# Nanobody variants against a Eubacteriales helix-turn-helix protein

The target is a DNA-binding helix-turn-helix protein from Eubacteriales.

Target sequence: MKTIDSKSMGERIRHRREELNISREQLAELLDVSPKFIADIECGIRGVSLKRLVLLSTNLLISTDYILFGDSPSSNHIFLELINTCPDTKKLQLINIIKQIIDSYNF

Starting nanobody, numbered sequentially along the chain: EVQLVESGGGLVQPGGSLTLSCAASGFTLSNFAPAWYRQAPGKKRELVAYIITEDNSKYMKSVKGRFTISRDNAKNSVYLQMNSLRAEDTAVYYCAALEYPSSFSYWGQGTLVTVSS

Predicted complex (target, then binder):
């Protein structure tokens, strides 16, 4: 059974926001909350309602499962579901594109 | 070669308009969330607007109602229509293609917009 760790969830939100070059002030604007509200979420002090979870997912371009659980098997399941929406005739091309992206990623 | 190339920057008077263009090559822009950022002298780069989905565009309050982001998938391009320009809009404007769900994104070289009398 999956569990939610508010500190880990907040860290994933903060890290993604920083990856997108979005300030706490800008994310607060997008969610119509205060910057302190964002900081409290990122520190794990404040819980996230379902509606705000969806807004975070939408505005930060990541799944709700990733926000809640990180790199859990459920997060990988969603990735596989996206791949499976690709027509079979183009799956090899899709796999090659993904490999090129992974190979170019700077660790 | 993967590129984002901005154009359309220049000098404009307050109250004027400009259209910025961003052409993508080497990848399909429709697979990404296109965005515009700007960096004013001495300030951090900040988000201006982005397209999350075809019918869901987001704008910072400082530009909402004055700027419009759009895309043309046939031309593999994204645009920023800037109206009612103000001095505080003076910045280098950057096109970006933001990828879901990874941290990987592409950035252009920037185009300067100067709003001055």
């Amino acid at each position: 059974m999956k569990t939610i760790d508010s500190k880990s969830m907040g860290e994933r939100i903060r890290h993604r926001r920083e990856e997108l070059n979005i300030s706490r002030e800008q994310l607060a604007e997008l969610l119509d909350v205060s910057p302190k509200f964002i900081a409290d979420i990122e520190c794990g002090i404040r819980g996230v309602s379902l509606k705000r979870l969806v807004l975070l997912s939408t505005n930060l371009l990541i799944s709700t499962d990733y926000i809640l659980f990180g790199d859990s098997p459920s997060s990988n399941h969603i990735f596989l579901e996206l791949i499976n929406t690709c027509p079979d005739t183009k799956k090899l091309q899709l796999i090659n594109i993904i490999k090129q992206i992974i190979d170019s990623y700077n660790f | 070669e993967v590129q984002l190339v901005e154009s359309g920057g220049g000098l404009v008077q307050p109250g004027g308009s400009l259209t910025l263009s961003c052409a993508a090559s080497g990848f399909t822009l429709s697979n990404f969330a296109p965005a515009w950022y700007r960096q004013a002298p001495g300030k951090k780069r900040e988000l201006v607007a982005y397209i999350i989905t075809e019918d869901n565009s987001k704008y910072m309050k400082s530009v909402k109602g004055r700027f419009t982001i759009s895309r043309d998938n046939a031309k593999n391009s994204v645009y920023l229509q800037m109206n009612s320009l103000r001095a505080e809009d003076t910045a280098v404007y950057y096109c970006a293609a933001l990828e879901y769900p990874s941290s990987f994104s592409y950035w252009g070289q920037g185009t300067l917009v100067t709003v001055s009398s």

All structures and binding effects here are computed estimates that experiments would have to confirm.

## Trial 1: S102Q

Binder S102, in CDR3, hydrogen-bonds through its backbone to target R16. Glutamine is predicted to leave binding about the same, so the starting design remains the reference. Q102 only grazes R16, which suggests that this bond is dispensable.

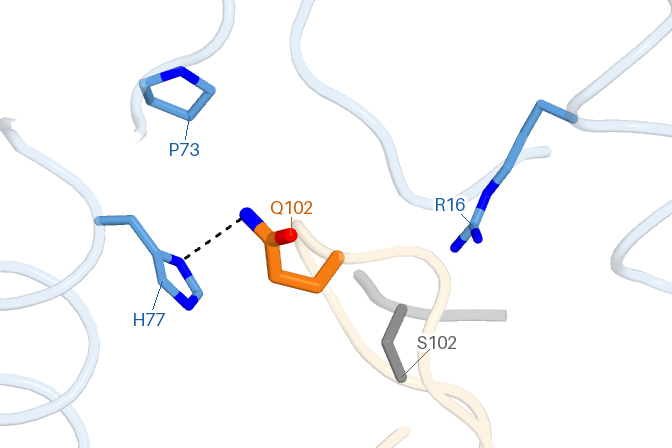
S102Q, with the old side chain in gray, the new one in orange, and target R16, P73 and H77 in blue. The close-ups each come from a single predicted structure, whose polar contacts are dashed; a bond that most other predictions lack is treated as absent in the text.

## Trial 2: P101I

P101 in CDR3 lightly brushes target R16, L61 and I62. The swap is predicted to boost binding and becomes the reference. I101 packs against target E81, while binder Y100 loses its contact with I62. Longer reach or release from proline's backbone constraint may explain the gain.

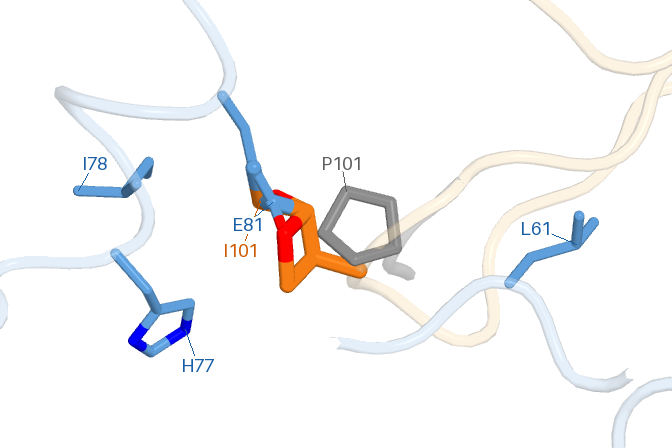
P101I beside target L61, H77, I78 and E81.

## Trial 3: Y100I

In the reference, Y100 of CDR3 rests on target L61, and its backbone hydrogen-bonds to target R16. Isoleucine is predicted to diminish binding sharply, so tyrosine stays. I100 only skims R16, L61 and I62, although binder R45 gains a backbone bond to target N21. A shorter, beta-branched side chain probably fits this surface poorly.

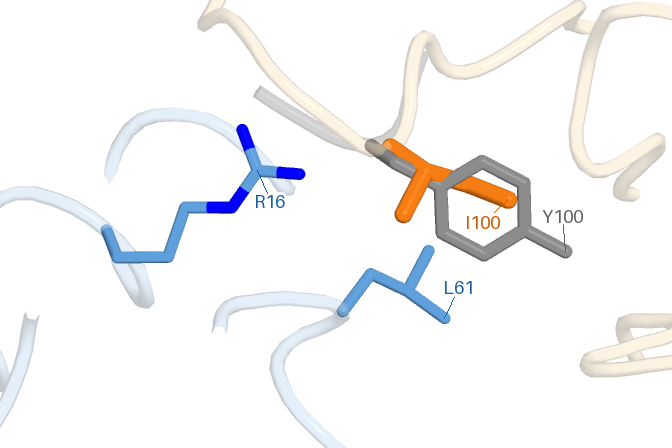
Y100I with target R16 and L61.

## Trial 4: N56T

N56 in CDR2 makes faint contact with target T58. Predicted binding is essentially unchanged with threonine, and the reference stands. T56 has no stable partner, consistent with a position at the edge of the interface.

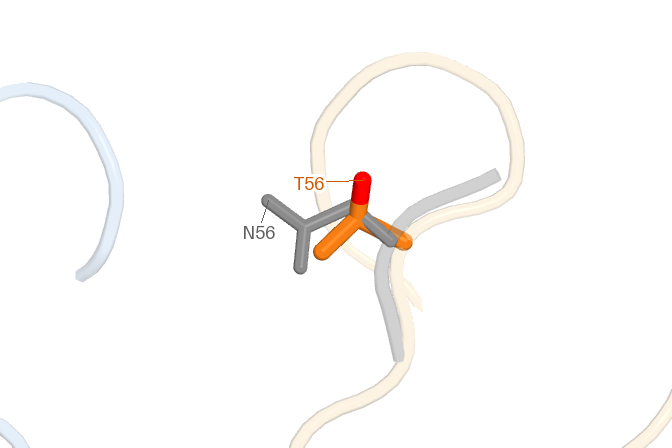
N56T, with the old binder overlaid on the new pose and no target residue near enough to draw.

## Trial 5: N56T/E99K

This trial pairs the swap at N56, which brushes target T58, with one at CDR3 residue E99, whose backbone bonds to target R16. Together they are predicted to boost binding, and both carry forward.

K99 keeps the backbone bond and T56 has no lasting contact. Binder S102 loses its bond to R16, and binder S103 leaves target E19. Since N56T alone is neutral, E99K probably matters more, though the contacts do not explain the gain.

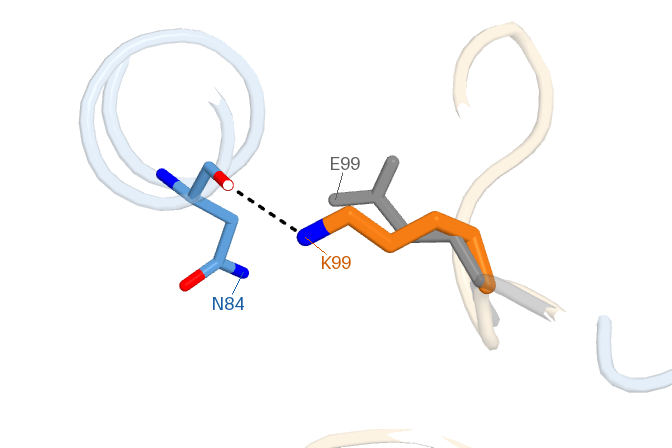
E99K near target N84, with the old binder overlaid on the new pose.

## Trial 6: L98G

L98 in CDR3 lies against two target leucines, L20 and L61. Glycine is predicted to diminish binding greatly and is not kept. The variant cannot be placed reliably on the target, so its contacts are unknown. Removing the side chain likely leaves a hydrophobic patch uncovered and may loosen the loop.

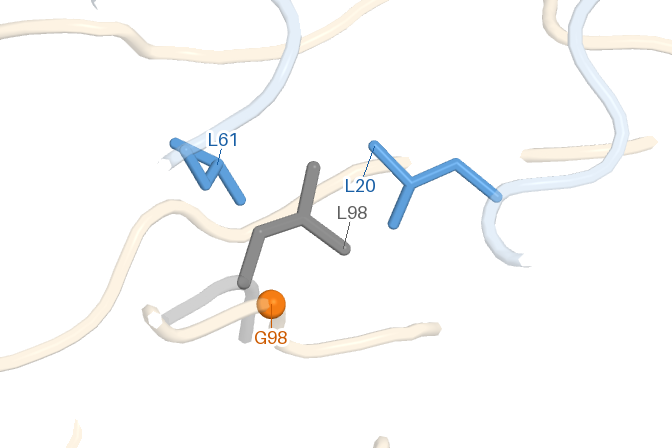
L98G with target L20 and L61.

## Trial 7: G26K

G26 in CDR1 sits just within reach of target P87. Lysine makes little difference to predicted binding, and the reference is retained. K26 finds no consistent partner, so its charge probably faces solvent.

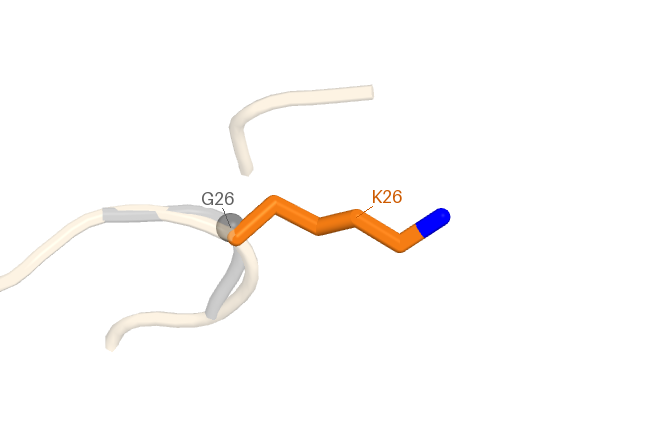
G26K, with the old binder superimposed on the new pose and no target residue within drawing range.

## Trial 8: Y100M

In the current reference, binder Y100 leans on target I62. With methionine, binding is predicted to hold steady, and tyrosine stays. M100 contacts target I62, S63, Y66, H77 and E81, and its backbone bonds to R16 and E81. A long, flexible side chain can apparently replace the ring where isoleucine cannot, though the wider footprint brings no advantage.

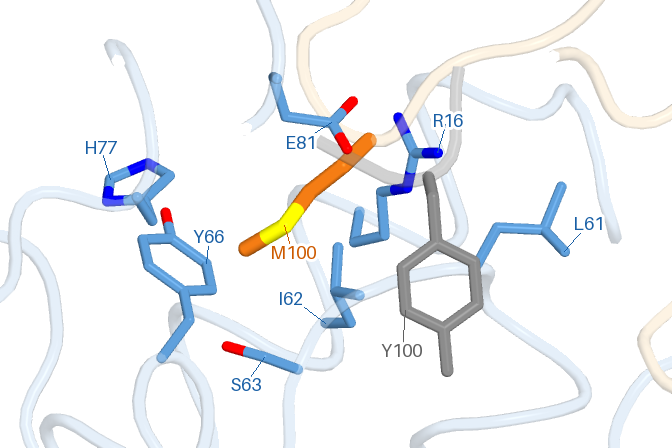
Y100M among target R16, L61, I62, S63, Y66, H77 and E81, with the old binder overlaid on the new pose.

## Trial 9: I101N

Binder I101 rests against target E81. Asparagine is predicted to boost binding, and this variant takes over as the reference.

N101 forms a backbone-to-backbone hydrogen bond with target L61 and also bonds to the backbone of target S63. Binder Y100 gains its own bond to that S63 backbone, and binder S102 recovers its bond to target R16. The small amide probably helps CDR3 pair with the exposed main chain of this target loop, offering hydrogen bonds that a hydrocarbon side chain lacks.

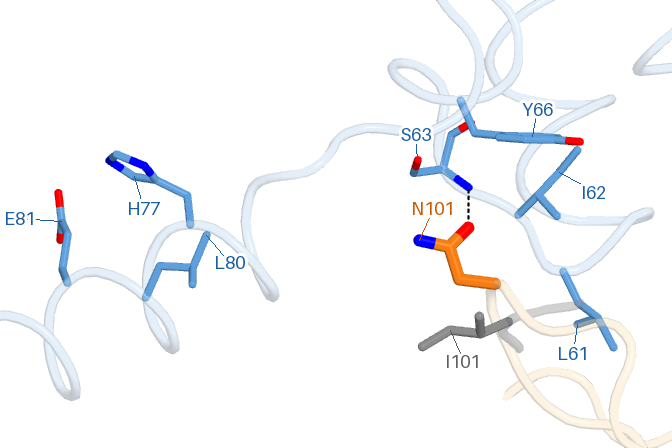
I101N with target L61, I62, S63, Y66, H77, L80 and E81.

## Trial 10: N101Q

This swap lengthens binder N101, which bonds to the backbone of target L61 and S63, by one carbon. The prediction is for similar binding, so asparagine remains. Q101 preserves both bonds, adds another to S63 and lies against target I62 and Y66. Either amide seems able to satisfy the loop.

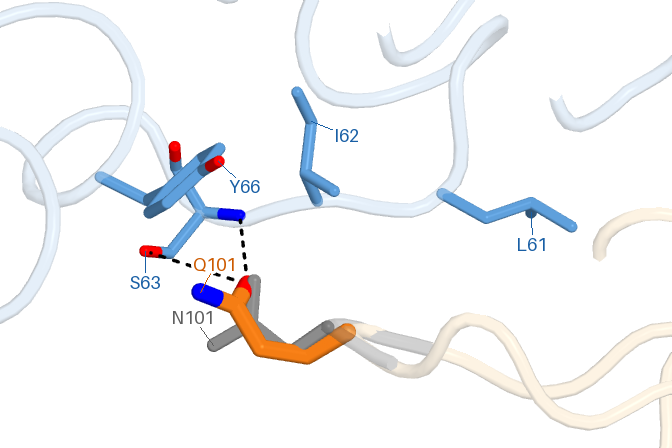
N101Q beside target L61, I62, S63 and Y66.

## Trial 11: N101R

Arginine replaces the same asparagine, the partner of target L61 and S63. It is predicted to diminish binding and is set aside. R101 keeps the L61 bond, contacts target I62 and Y66 and forms a salt bridge with target D71, while binder S103 meets target E19. However, its bond to S63 is gone, as is binder Y100's packing there. Those losses may outweigh the salt bridge.

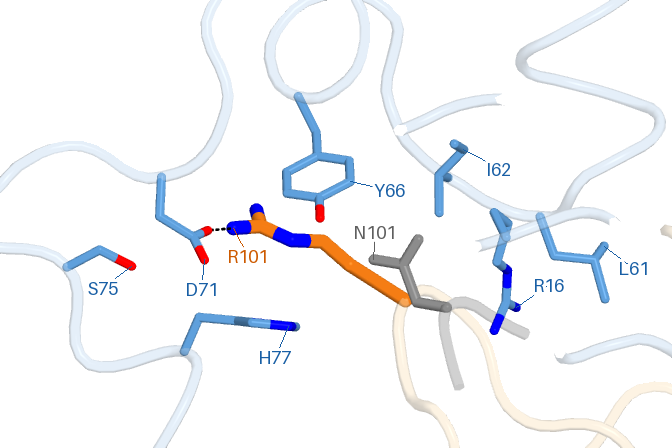
N101R with target R16, L61, I62, Y66, D71, S75 and H77.

## Trial 12: N101V

Here binder N101, bonded to target L61 and S63, becomes valine. Predicted binding diminishes, and the reference stands. V101 merely grazes target R16, I78 and E81, and binder Y100 loses its bond to S63. Like isoleucine, this branched nonpolar residue appears unable to support pairing with the target loop.

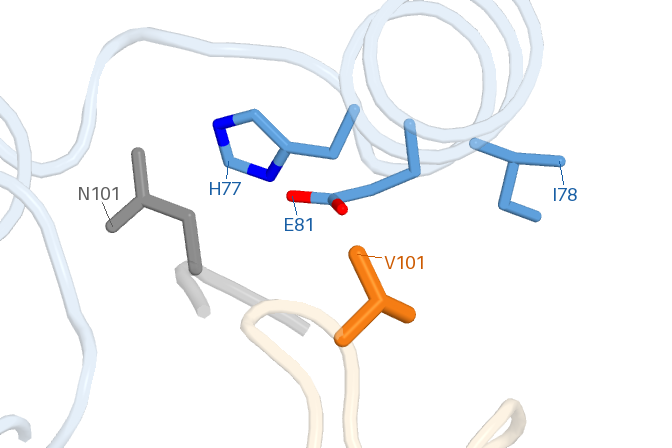
N101V near target H77, I78 and E81, with the old binder superimposed on the new pose.

## Trial 13: N31G/L98F

N31 in CDR1 has no stable target contact, whereas binder L98 covers target L20 and L61. The pair is predicted to be roughly neutral for binding and is not adopted. G31 stays unengaged, and F98 packs against L20 alone. Binder M60 gains contact with target E29, and binder S103 bonds to target E19. Unlike glycine, phenylalanine probably supplies enough hydrophobic bulk at 98.

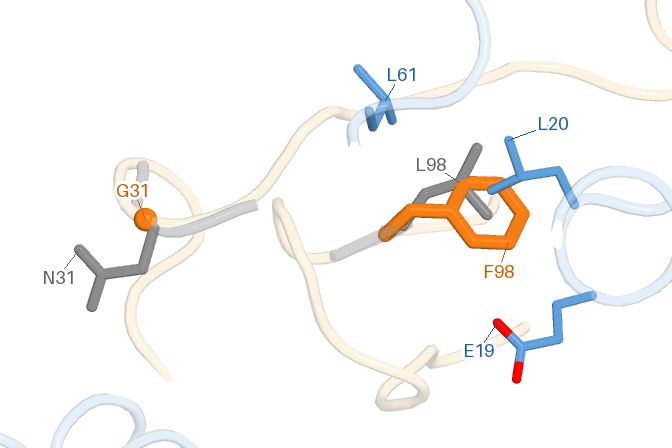
N31G/L98F with target E19, L20 and L61, the old binder overlaid on the new pose.

## Trial 14: I52L/S103R

I52 in CDR2 sits against target T58 and L61, while S103 in CDR3 skims target R16 and E19. Predicted binding hardly moves, and neither swap carries forward. L52 retains only T58, and R103 lies against E19 in a salt bridge. A loss and a gain may cancel, or both may be minor.

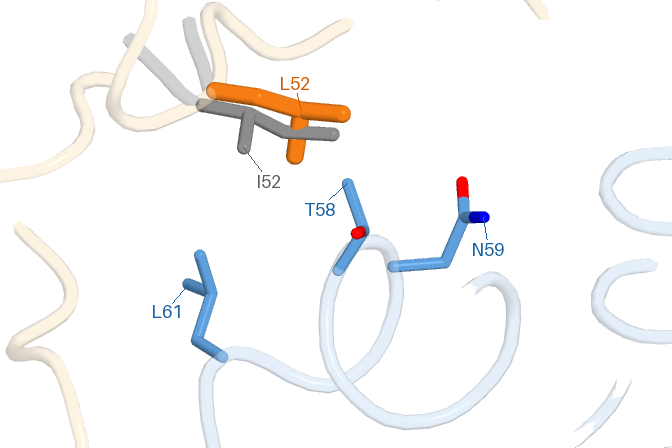
I52L beside target T58, N59 and L61.

## Trial 15: Y50D

Y50 in CDR2 packs against target L30 and N59 and hydrogen-bonds to both the backbone and side chain of N59. Aspartate is predicted to diminish binding severely, so tyrosine is retained. D50 has no lasting contact, and binder Y100 loses its bond to target S63, although binder S103 gains one to target E19. Aspartate is probably too short to reach N59 and too polar to replace the ring beside L30.

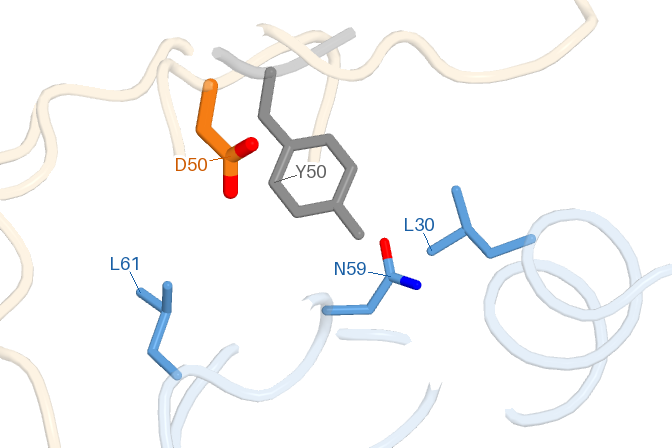
Y50D with target L30, N59 and L61.

## Trial 16: K99G

Binder K99 engages target R16 through its backbone. Removing the side chain is predicted to leave binding much as it is, and lysine stays. G99 keeps the bond, though binder Y100 loses its hold on target I62 and S63. The earlier gain with E99K may therefore reflect removing glutamate more than adding lysine.

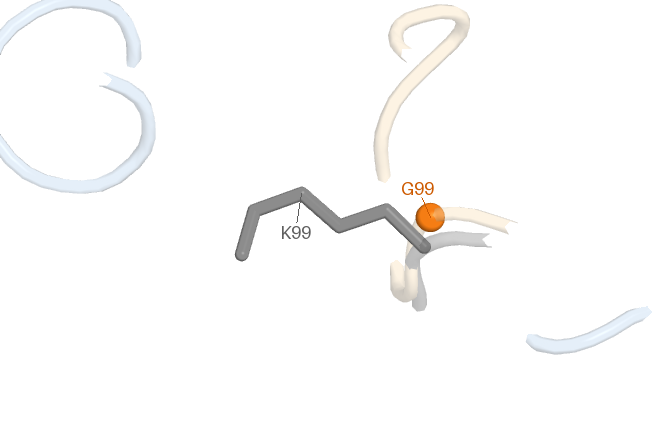
K99G, with the old binder overlaid on the new pose and no target residue close enough to show.

## Trial 17: I52K/N101D

Binder I52 contacts target T58 and L61, and binder N101 bonds to target L61 and S63. Charging both positions is predicted to diminish binding, leaving the reference in place. K52 only brushes T58 and N59. D101 keeps both bonds and meets target I62 and P73, but binder Y100 disengages from S63. Lost packing at 52 or the charge at 101 could be responsible, and the pair does not separate them.

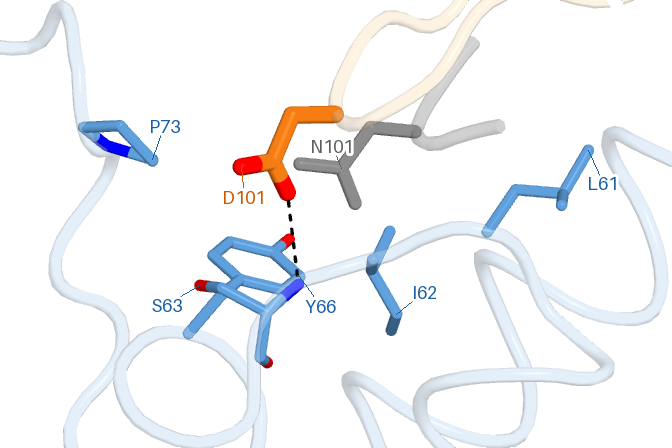
N101D with target L61, I62, S63, Y66 and P73.

## Trial 18: I52T/K58H

In CDR2, I52 covers target T58 and L61, and K58 rests on target L30. These swaps are predicted to diminish binding greatly, and neither is kept. Binder T52 scarcely reaches target T58, and binder H58 only grazes target N59. Binder Y50 also loses its packing against N59 and its bond to that residue's backbone. One or both original residues may help position the tyrosine.

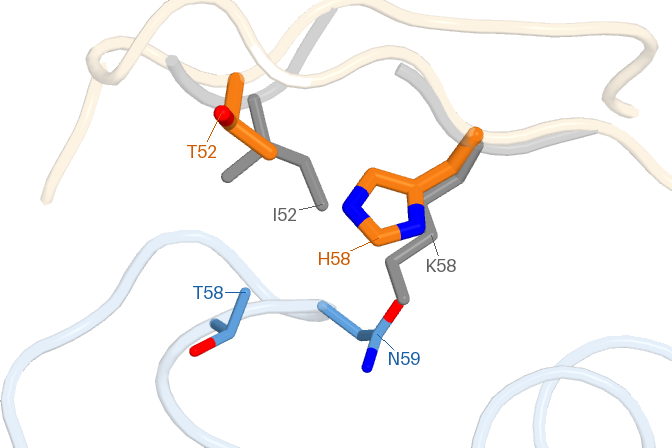
I52T/K58H near target T58 and N59, with the old binder superimposed on the new pose.

## The best variant and what the target wants

The best variant carries N56T/E99K/P101N, which together are predicted to boost binding greatly over the start, with a confidently modelled interface.

Final sequence: EVQLVESGGGLVQPGGSLTLSCAASGFTLSNFAPAWYRQAPGKKRELVAYIITEDTSKYMKSVKGRFTISRDNAKNSVYLQMNSLRAEDTAVYYCAALKYNSSFSYWGQGTLVTVSS

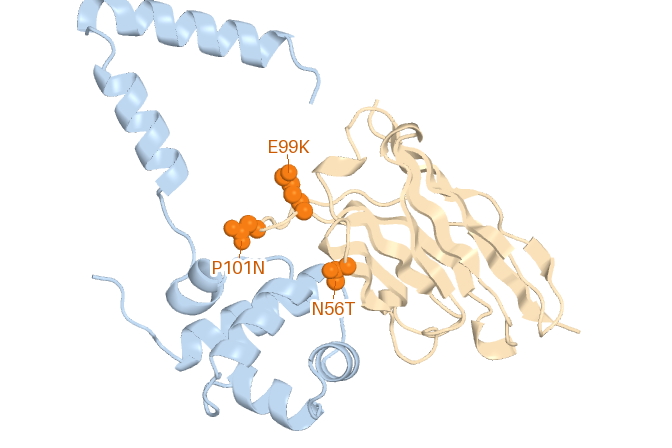
The whole final complex, with the target in pale blue, the binder in pale orange and the N56T/E99K/P101N side chains as orange spheres.

The predictions favor a binder that covers target L20 and L61 with hydrophobic side chains and hydrogen-bonds to the L61–S63 loop. In CDR3, that means bulk at 98 (leucine or phenylalanine), tyrosine or methionine at 100, and a neutral amide at 101. Position 99 meets target R16 through its backbone and accepts lysine or glycine.

In CDR2, the predictions favor Y50 against target N59, flanked by an aliphatic residue at 52 and K58. Framework Y37, L47, M60 and K61 contact the target between L20 and L30, and A33 in CDR1 meets target L61, but alternatives there are untested.

The predictions argue against glycine at 98, isoleucine at 100, aspartate at 50, and proline, arginine or branched nonpolar residues at 101. Glutamate at 99 and polar residues at 52 also look unfavorable, though that evidence comes from paired swaps.